# Side-chain swaps in a minibinder against a Cytophagales response regulator receiver protein

The target is a response regulator receiver protein from Cytophagales.

Target sequence: MDSNESLSIFIVDDDLFCQNLYEQFIRNLGYTNITLFSDGQECLNRLTDQPDVILLDYRMEPLDGLDVLRKIKRFNPDIYLVVISGQDDLQVAVDALKYGAFDYIIKGQNDFEKIESVLKKIQNVMALLQQRPRGRWQKLLTMLGAI

Starting binder sequence: SEENKKKLKEYYNYFFNVLLKRLLEAKKKGDKEEAKKIKKKAYKVFKKYEEAKENGTFVSASEFKKIAEE

All structures and outcomes here are computational: a prediction, not an assay, decides each comparison.

## 1. K39G

The starting binder is the first template. K39G removes the side chain of its Lys39, which lies in helix 2 against target Phe17. Our model estimates that the swap greatly diminishes binding. The mutant cannot be placed reliably on the target, and it is set aside. Glycine probably costs both a nonpolar contact with the ring and some helix stability.

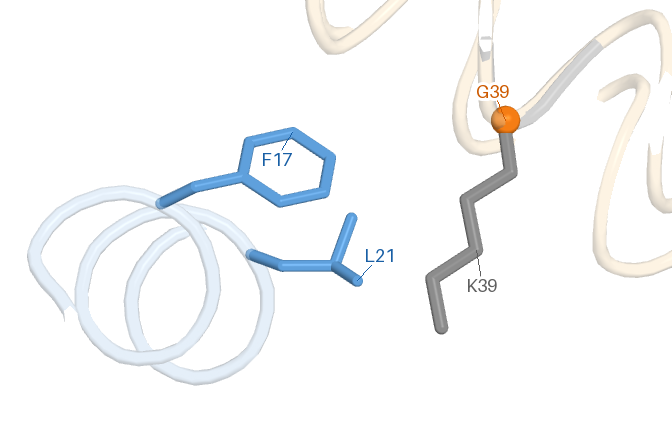
K39G laid onto the template's pose near target Phe17 and Leu21, with the old side chain gray, the new one orange and target residues blue. Dashes in these pictures mark polar contacts in a single prediction; the text follows the consensus of the predictions, so the two can differ.

## 2. A42E

Binder Ala42, one turn along helix 2, also touches target Phe17. In our computational screen, A42E is predicted to weaken binding severely. No dependable complex emerges, and the template is kept. The likely reason is that a snug, nonpolar space suited to a methyl group cannot take a longer, charged side chain.

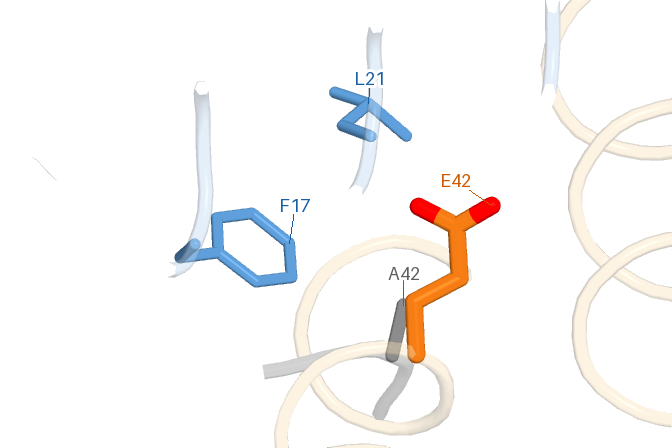
A42E with target Phe17 and Leu21.

## 3. Y11N

Binder Tyr11, in helix 1, makes no consistent contact with the target. With Y11N introduced, the predicted affinity rises. Asn11 also stays clear of the target, so the contacts do not explain the gain. This mutant becomes the template.

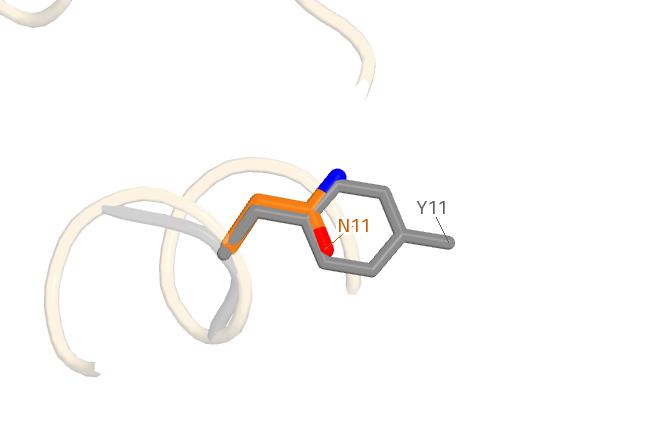
Y11N, with no target residue close enough to be drawn.

## 4. F46A

Binder Phe46, in helix 2, rests against target Leu16, Phe17 and Asn20. With F46A, modelled binding goes down sharply. The mutant has no well-defined position on the target and is dropped. A methyl group presumably leaves empty most of the space that the aromatic ring fills.

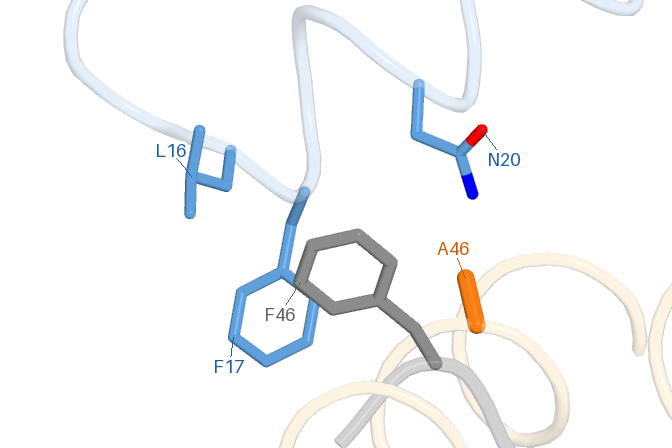
F46A with target Leu16, Phe17 and Asn20.

## 5. E50N

Binder Glu50, in helix 2, only grazes target Leu16. Our model estimates that E50N diminishes binding. Asn50 keeps no regular contact with the target, and the swap is not retained. So faint a contact is an incomplete explanation, and asparagine's lower helix propensity may contribute.

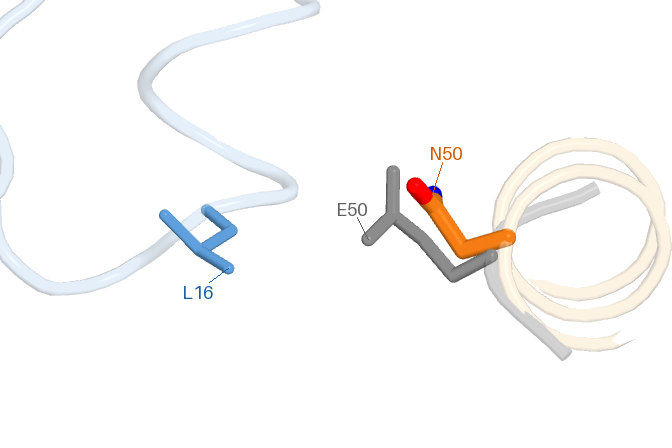
E50N with target Leu16.

## 6. L24F

Binder Leu24, in helix 1, sits against target Phe25 and Phe112. In our screen, L24F is predicted to weaken binding greatly. The new ring touches the same residues, so the loss is not one of contact partners. A larger, flat side chain may fit less well against these aromatics than branched leucine does. Leu24 stays.

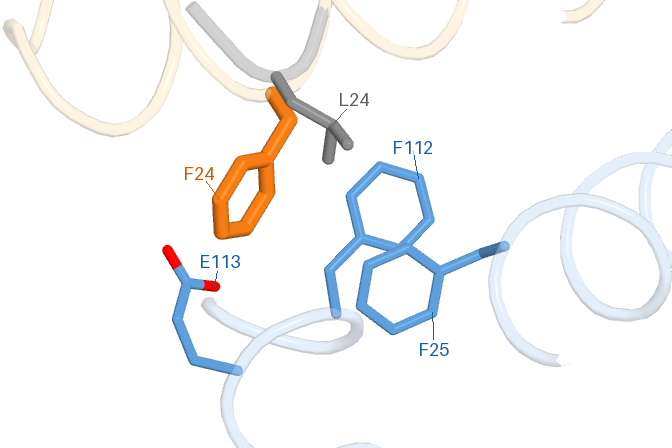
L24F with target Phe25, Phe112 and Glu113.

## 7. L20M

Binder Leu20, in helix 1, nestles against target Gln24, Phe25 and Phe112. With L20M introduced, the computed affinity falls steeply. The model finds no convincing bound arrangement, and the template is unchanged. Methionine is also hydrophobic and similar in size, which suggests that leucine's branched shape matters here.

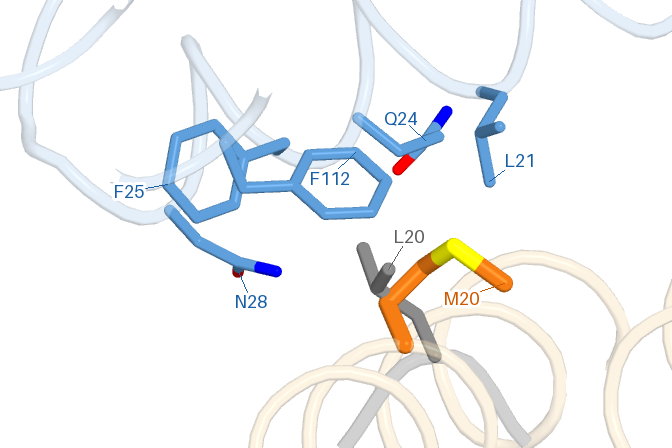
L20M with target Leu21, Gln24, Phe25, Asn28 and Phe112.

## 8. N13L

Binder Asn13, in helix 1, makes only glancing contact with target Gln24. With N13L, predicted binding goes up. Leu13 lies more fully against Gln24, probably covering the nonpolar part of that side chain, and leucine's preference for helices may also help. This mutant, carrying Y11N and N13L, becomes the template.

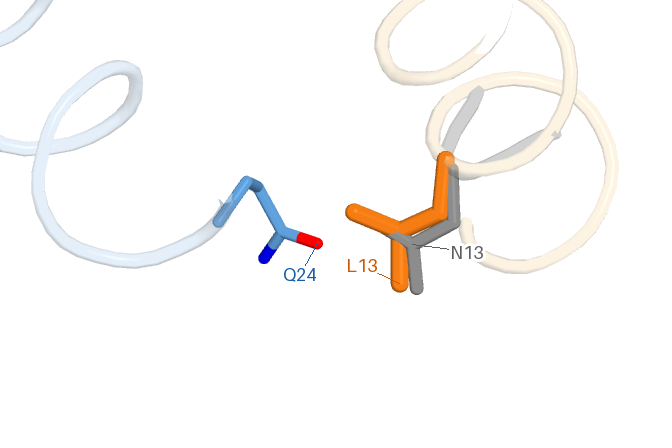
N13L with target Gln24.

## 9. K39E

K39E reverses the charge of binder Lys39, which lies against target Phe17. Our model estimates that the swap leaves binding about the same. Glu39 maintains the contact, and the template keeps its lysine. Taken with K39G, this suggests that the position needs a helix-compatible side chain with methylene groups to lay against the ring, while the sign of the charge matters little.

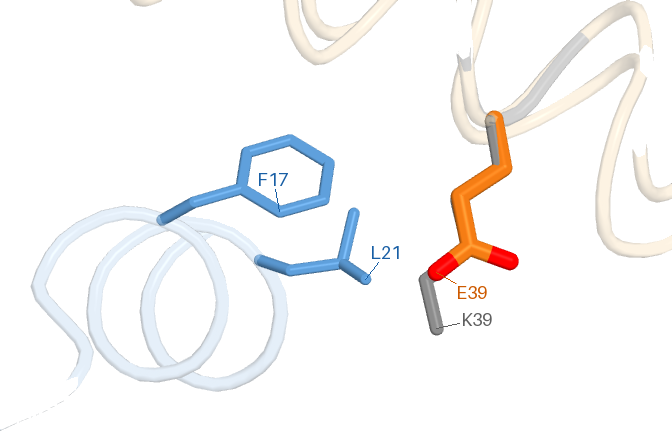
K39E with target Phe17 and Leu21.

## 10. L23M

Binder Leu23, in helix 1, contacts target Phe112. In our screen, L23M is predicted to leave binding essentially unchanged. Met23 reaches the same ring but offers no clear advantage, so it is not adopted. Unlike binder position 20, this site appears to accept either hydrophobic shape, perhaps because it is less enclosed.

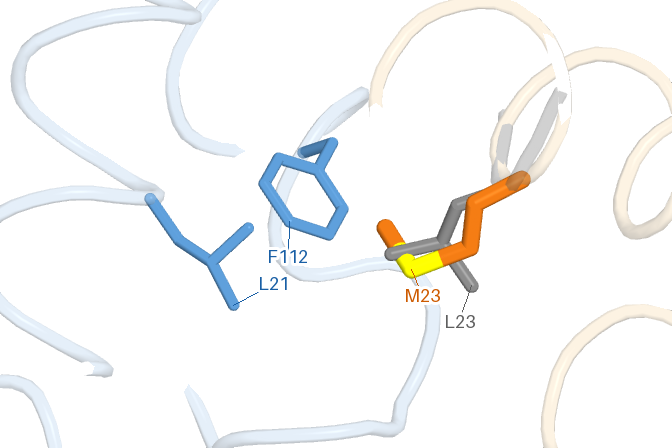
L23M with target Leu21 and Phe112.

## 11. N17M

Binder Asn17, in helix 1, hydrogen-bonds to target Gln24 and Asn28. With N17M introduced, the predicted affinity drops markedly. Met17 merely brushes Asn28, and binder Leu13 loses its contact with Gln24 as well. Methionine cannot replace the amide's hydrogen bonds, which probably help seat this stretch of helix. The swap is rejected.

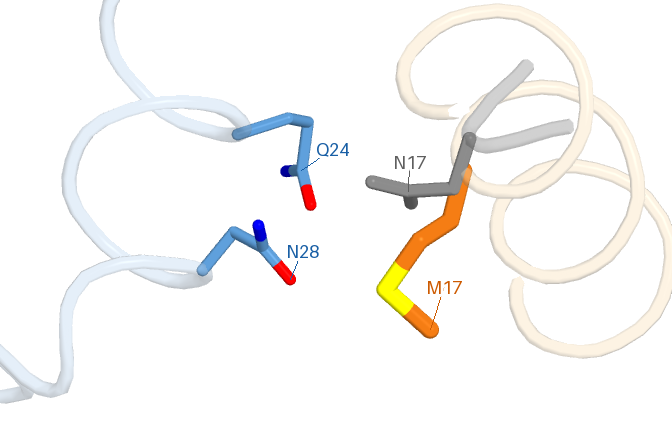
N17M with target Gln24 and Asn28.

## 12. F46M

F46M puts a flexible hydrophobic chain in place of binder Phe46, the ring that meets target Leu16, Phe17 and Asn20. Modelled binding goes down by a wide margin. The mutant's placement on the target is uncertain, and Phe46 is kept. Methionine supplies more bulk than alanine, but apparently not the broad, rigid surface this site favors.

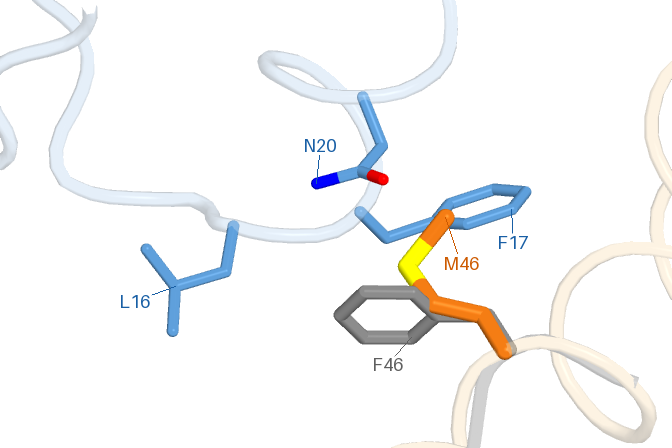
F46M laid onto the template's pose, with target Leu16, Phe17 and Asn20.

## 13. F16W

In the template, binder Phe16 of helix 1 lies among target Phe17, Asn20, Leu21 and Gln24. Our model estimates that F16W strongly diminishes binding. It yields no trustworthy complex, and the mutant is discarded. Tryptophan preserves aromatic character, but its fused rings are probably too large for such a closely surrounded position.

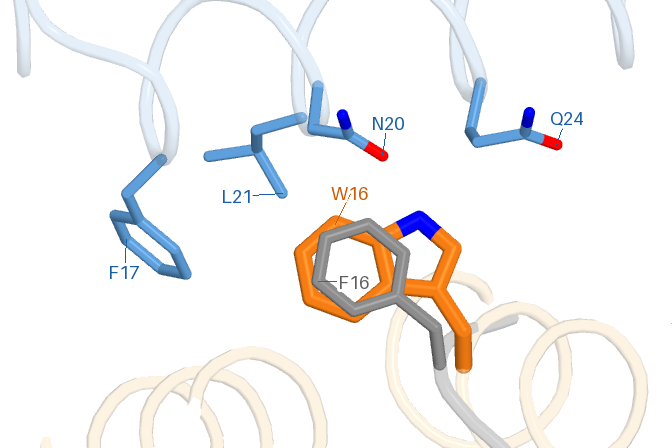
F16W with target Phe17, Asn20, Leu21 and Gln24.

## 14. F46V

F46V places a short, branched side chain where binder Phe46 touches target Leu16, Phe17 and Asn20. In our screen, the swap is predicted to weaken binding drastically. No reliable docking results, and the template stands. Alanine, methionine and valine are all nonpolar and all fare badly, so the size and flatness of the ring seem to be what count.

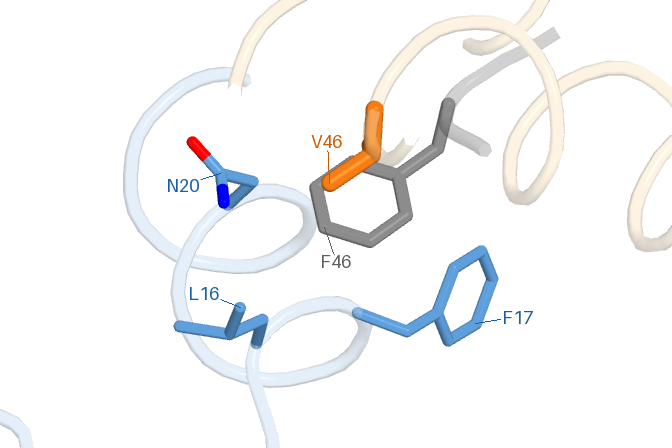
F46V with target Leu16, Phe17 and Asn20.

## 15. Y12F

Y12F removes only the hydroxyl of binder Tyr12, a helix 1 residue that hydrogen-bonds to target Asn20. With this swap introduced, the computed affinity falls far below the template's. Phe12 has no lasting contact with the target, and the binder shifts position. The hydrogen bond likely helps fix the binder's orientation. Tyr12 is retained.

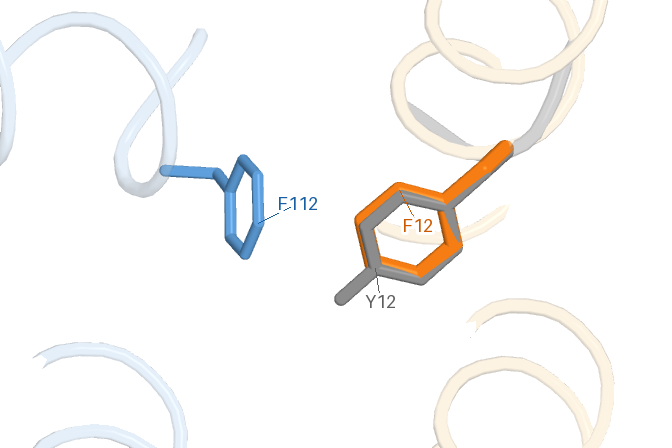
Y12F with the old binder laid onto the new pose and target Phe112 drawn.

## 16. K27M

Binder Lys27, in helix 1, leans on target Phe112. With K27M, predicted binding stays roughly where it was. Met27 holds the same contact, which suggests that lysine contributes through its hydrocarbon chain more than its charge. The swap is not carried forward.

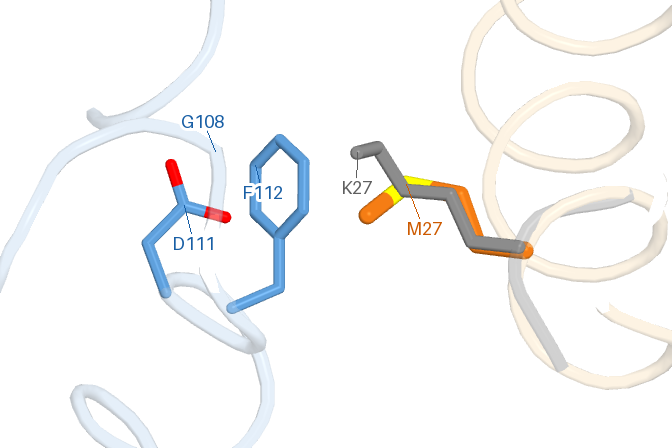
K27M with target Gly108, Asp111 and Phe112.

## 17. L20N

L20N substitutes a polar amide for binder Leu20, which contacts target Gln24, Phe25 and Phe112. Our model estimates that the swap diminishes binding heavily. The mutant finds no credible position on the target, so Leu20 remains. Asparagine is branched like leucine but poorly suited to burial beside aromatic rings. Together with L20M, this implies that both shape and hydrophobicity matter.

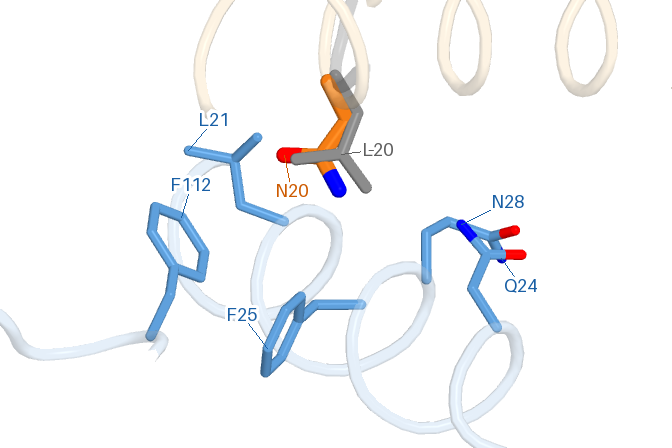
L20N laid onto the template's pose, with target Leu21, Gln24, Phe25, Asn28 and Phe112.

## 18. K27I

K27I puts a branched hydrophobic residue in place of binder Lys27, against target Phe112. In our screen, it is predicted to leave binding about level. Ile27 preserves the contact, and the template is kept. Lysine, methionine and isoleucine perform alike, so a modest hydrocarbon surface appears sufficient here.

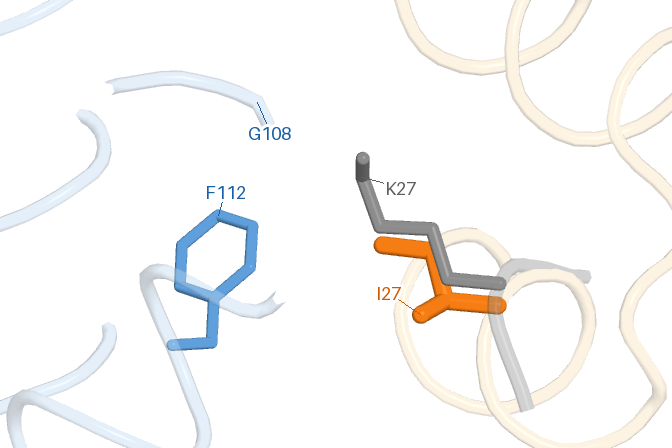
K27I with target Gly108 and Phe112.

## The final design

The best design overall is the mutant from section 8, which carries Y11N and N13L. Its complex is modelled with confidence, and it is predicted to bind far better than the starting binder.

Final binder sequence: SEENKKKLKENYLYFFNVLLKRLLEAKKKGDKEEAKKIKKKAYKVFKKYEEAKENGTFVSASEFKKIAEE

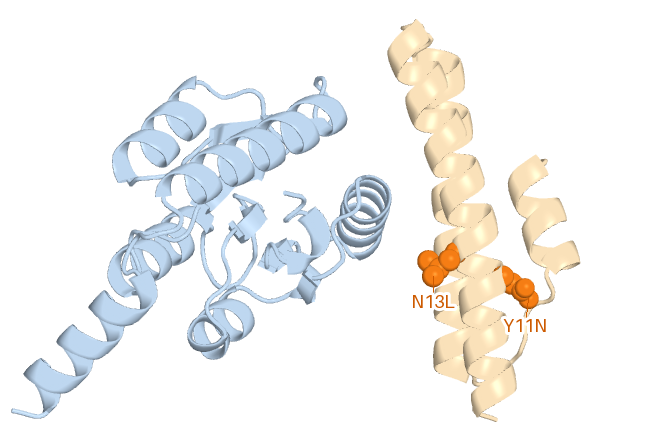
The whole final complex, with the target pale blue, the binder pale orange and the side chains changed by Y11N and N13L as orange spheres.

## What this target wants from a binder

The predictions favor two helices fitted closely to a largely helical target surface, with aromatic patches at Phe17 and at Phe25 and Phe112. Around target Phe17, they favor phenylalanine at binder positions 16 and 46 and alanine at 42. Binder position 39 takes lysine or glutamate, and binder Tyr43 also touches this ring but is untested. Against target Phe25 and Phe112, they favor leucine at binder positions 20 and 24. The neighboring binder positions are more permissive, with leucine or methionine at 23 and lysine, methionine or isoleucine at 27.

The target's amides call for polar partners: binder Tyr12 for target Asn20, and binder Asn17 for target Gln24 and Asn28. Beside these hydrogen bonds, leucine at binder position 13 improves predicted binding, probably by covering Gln24. The predictions also prefer asparagine to tyrosine at binder position 11 and glutamate to asparagine at 50, for reasons the contacts do not settle.

The changes to avoid in the binder are larger side chains at 16 and 24, a long charged one at 42, glycine at 39, and removal of the hydrogen-bonding groups at 12 or 17. The predictions likewise disfavor giving up the ring at 46 or leucine's branched, nonpolar shape at 20, even for another hydrophobic residue.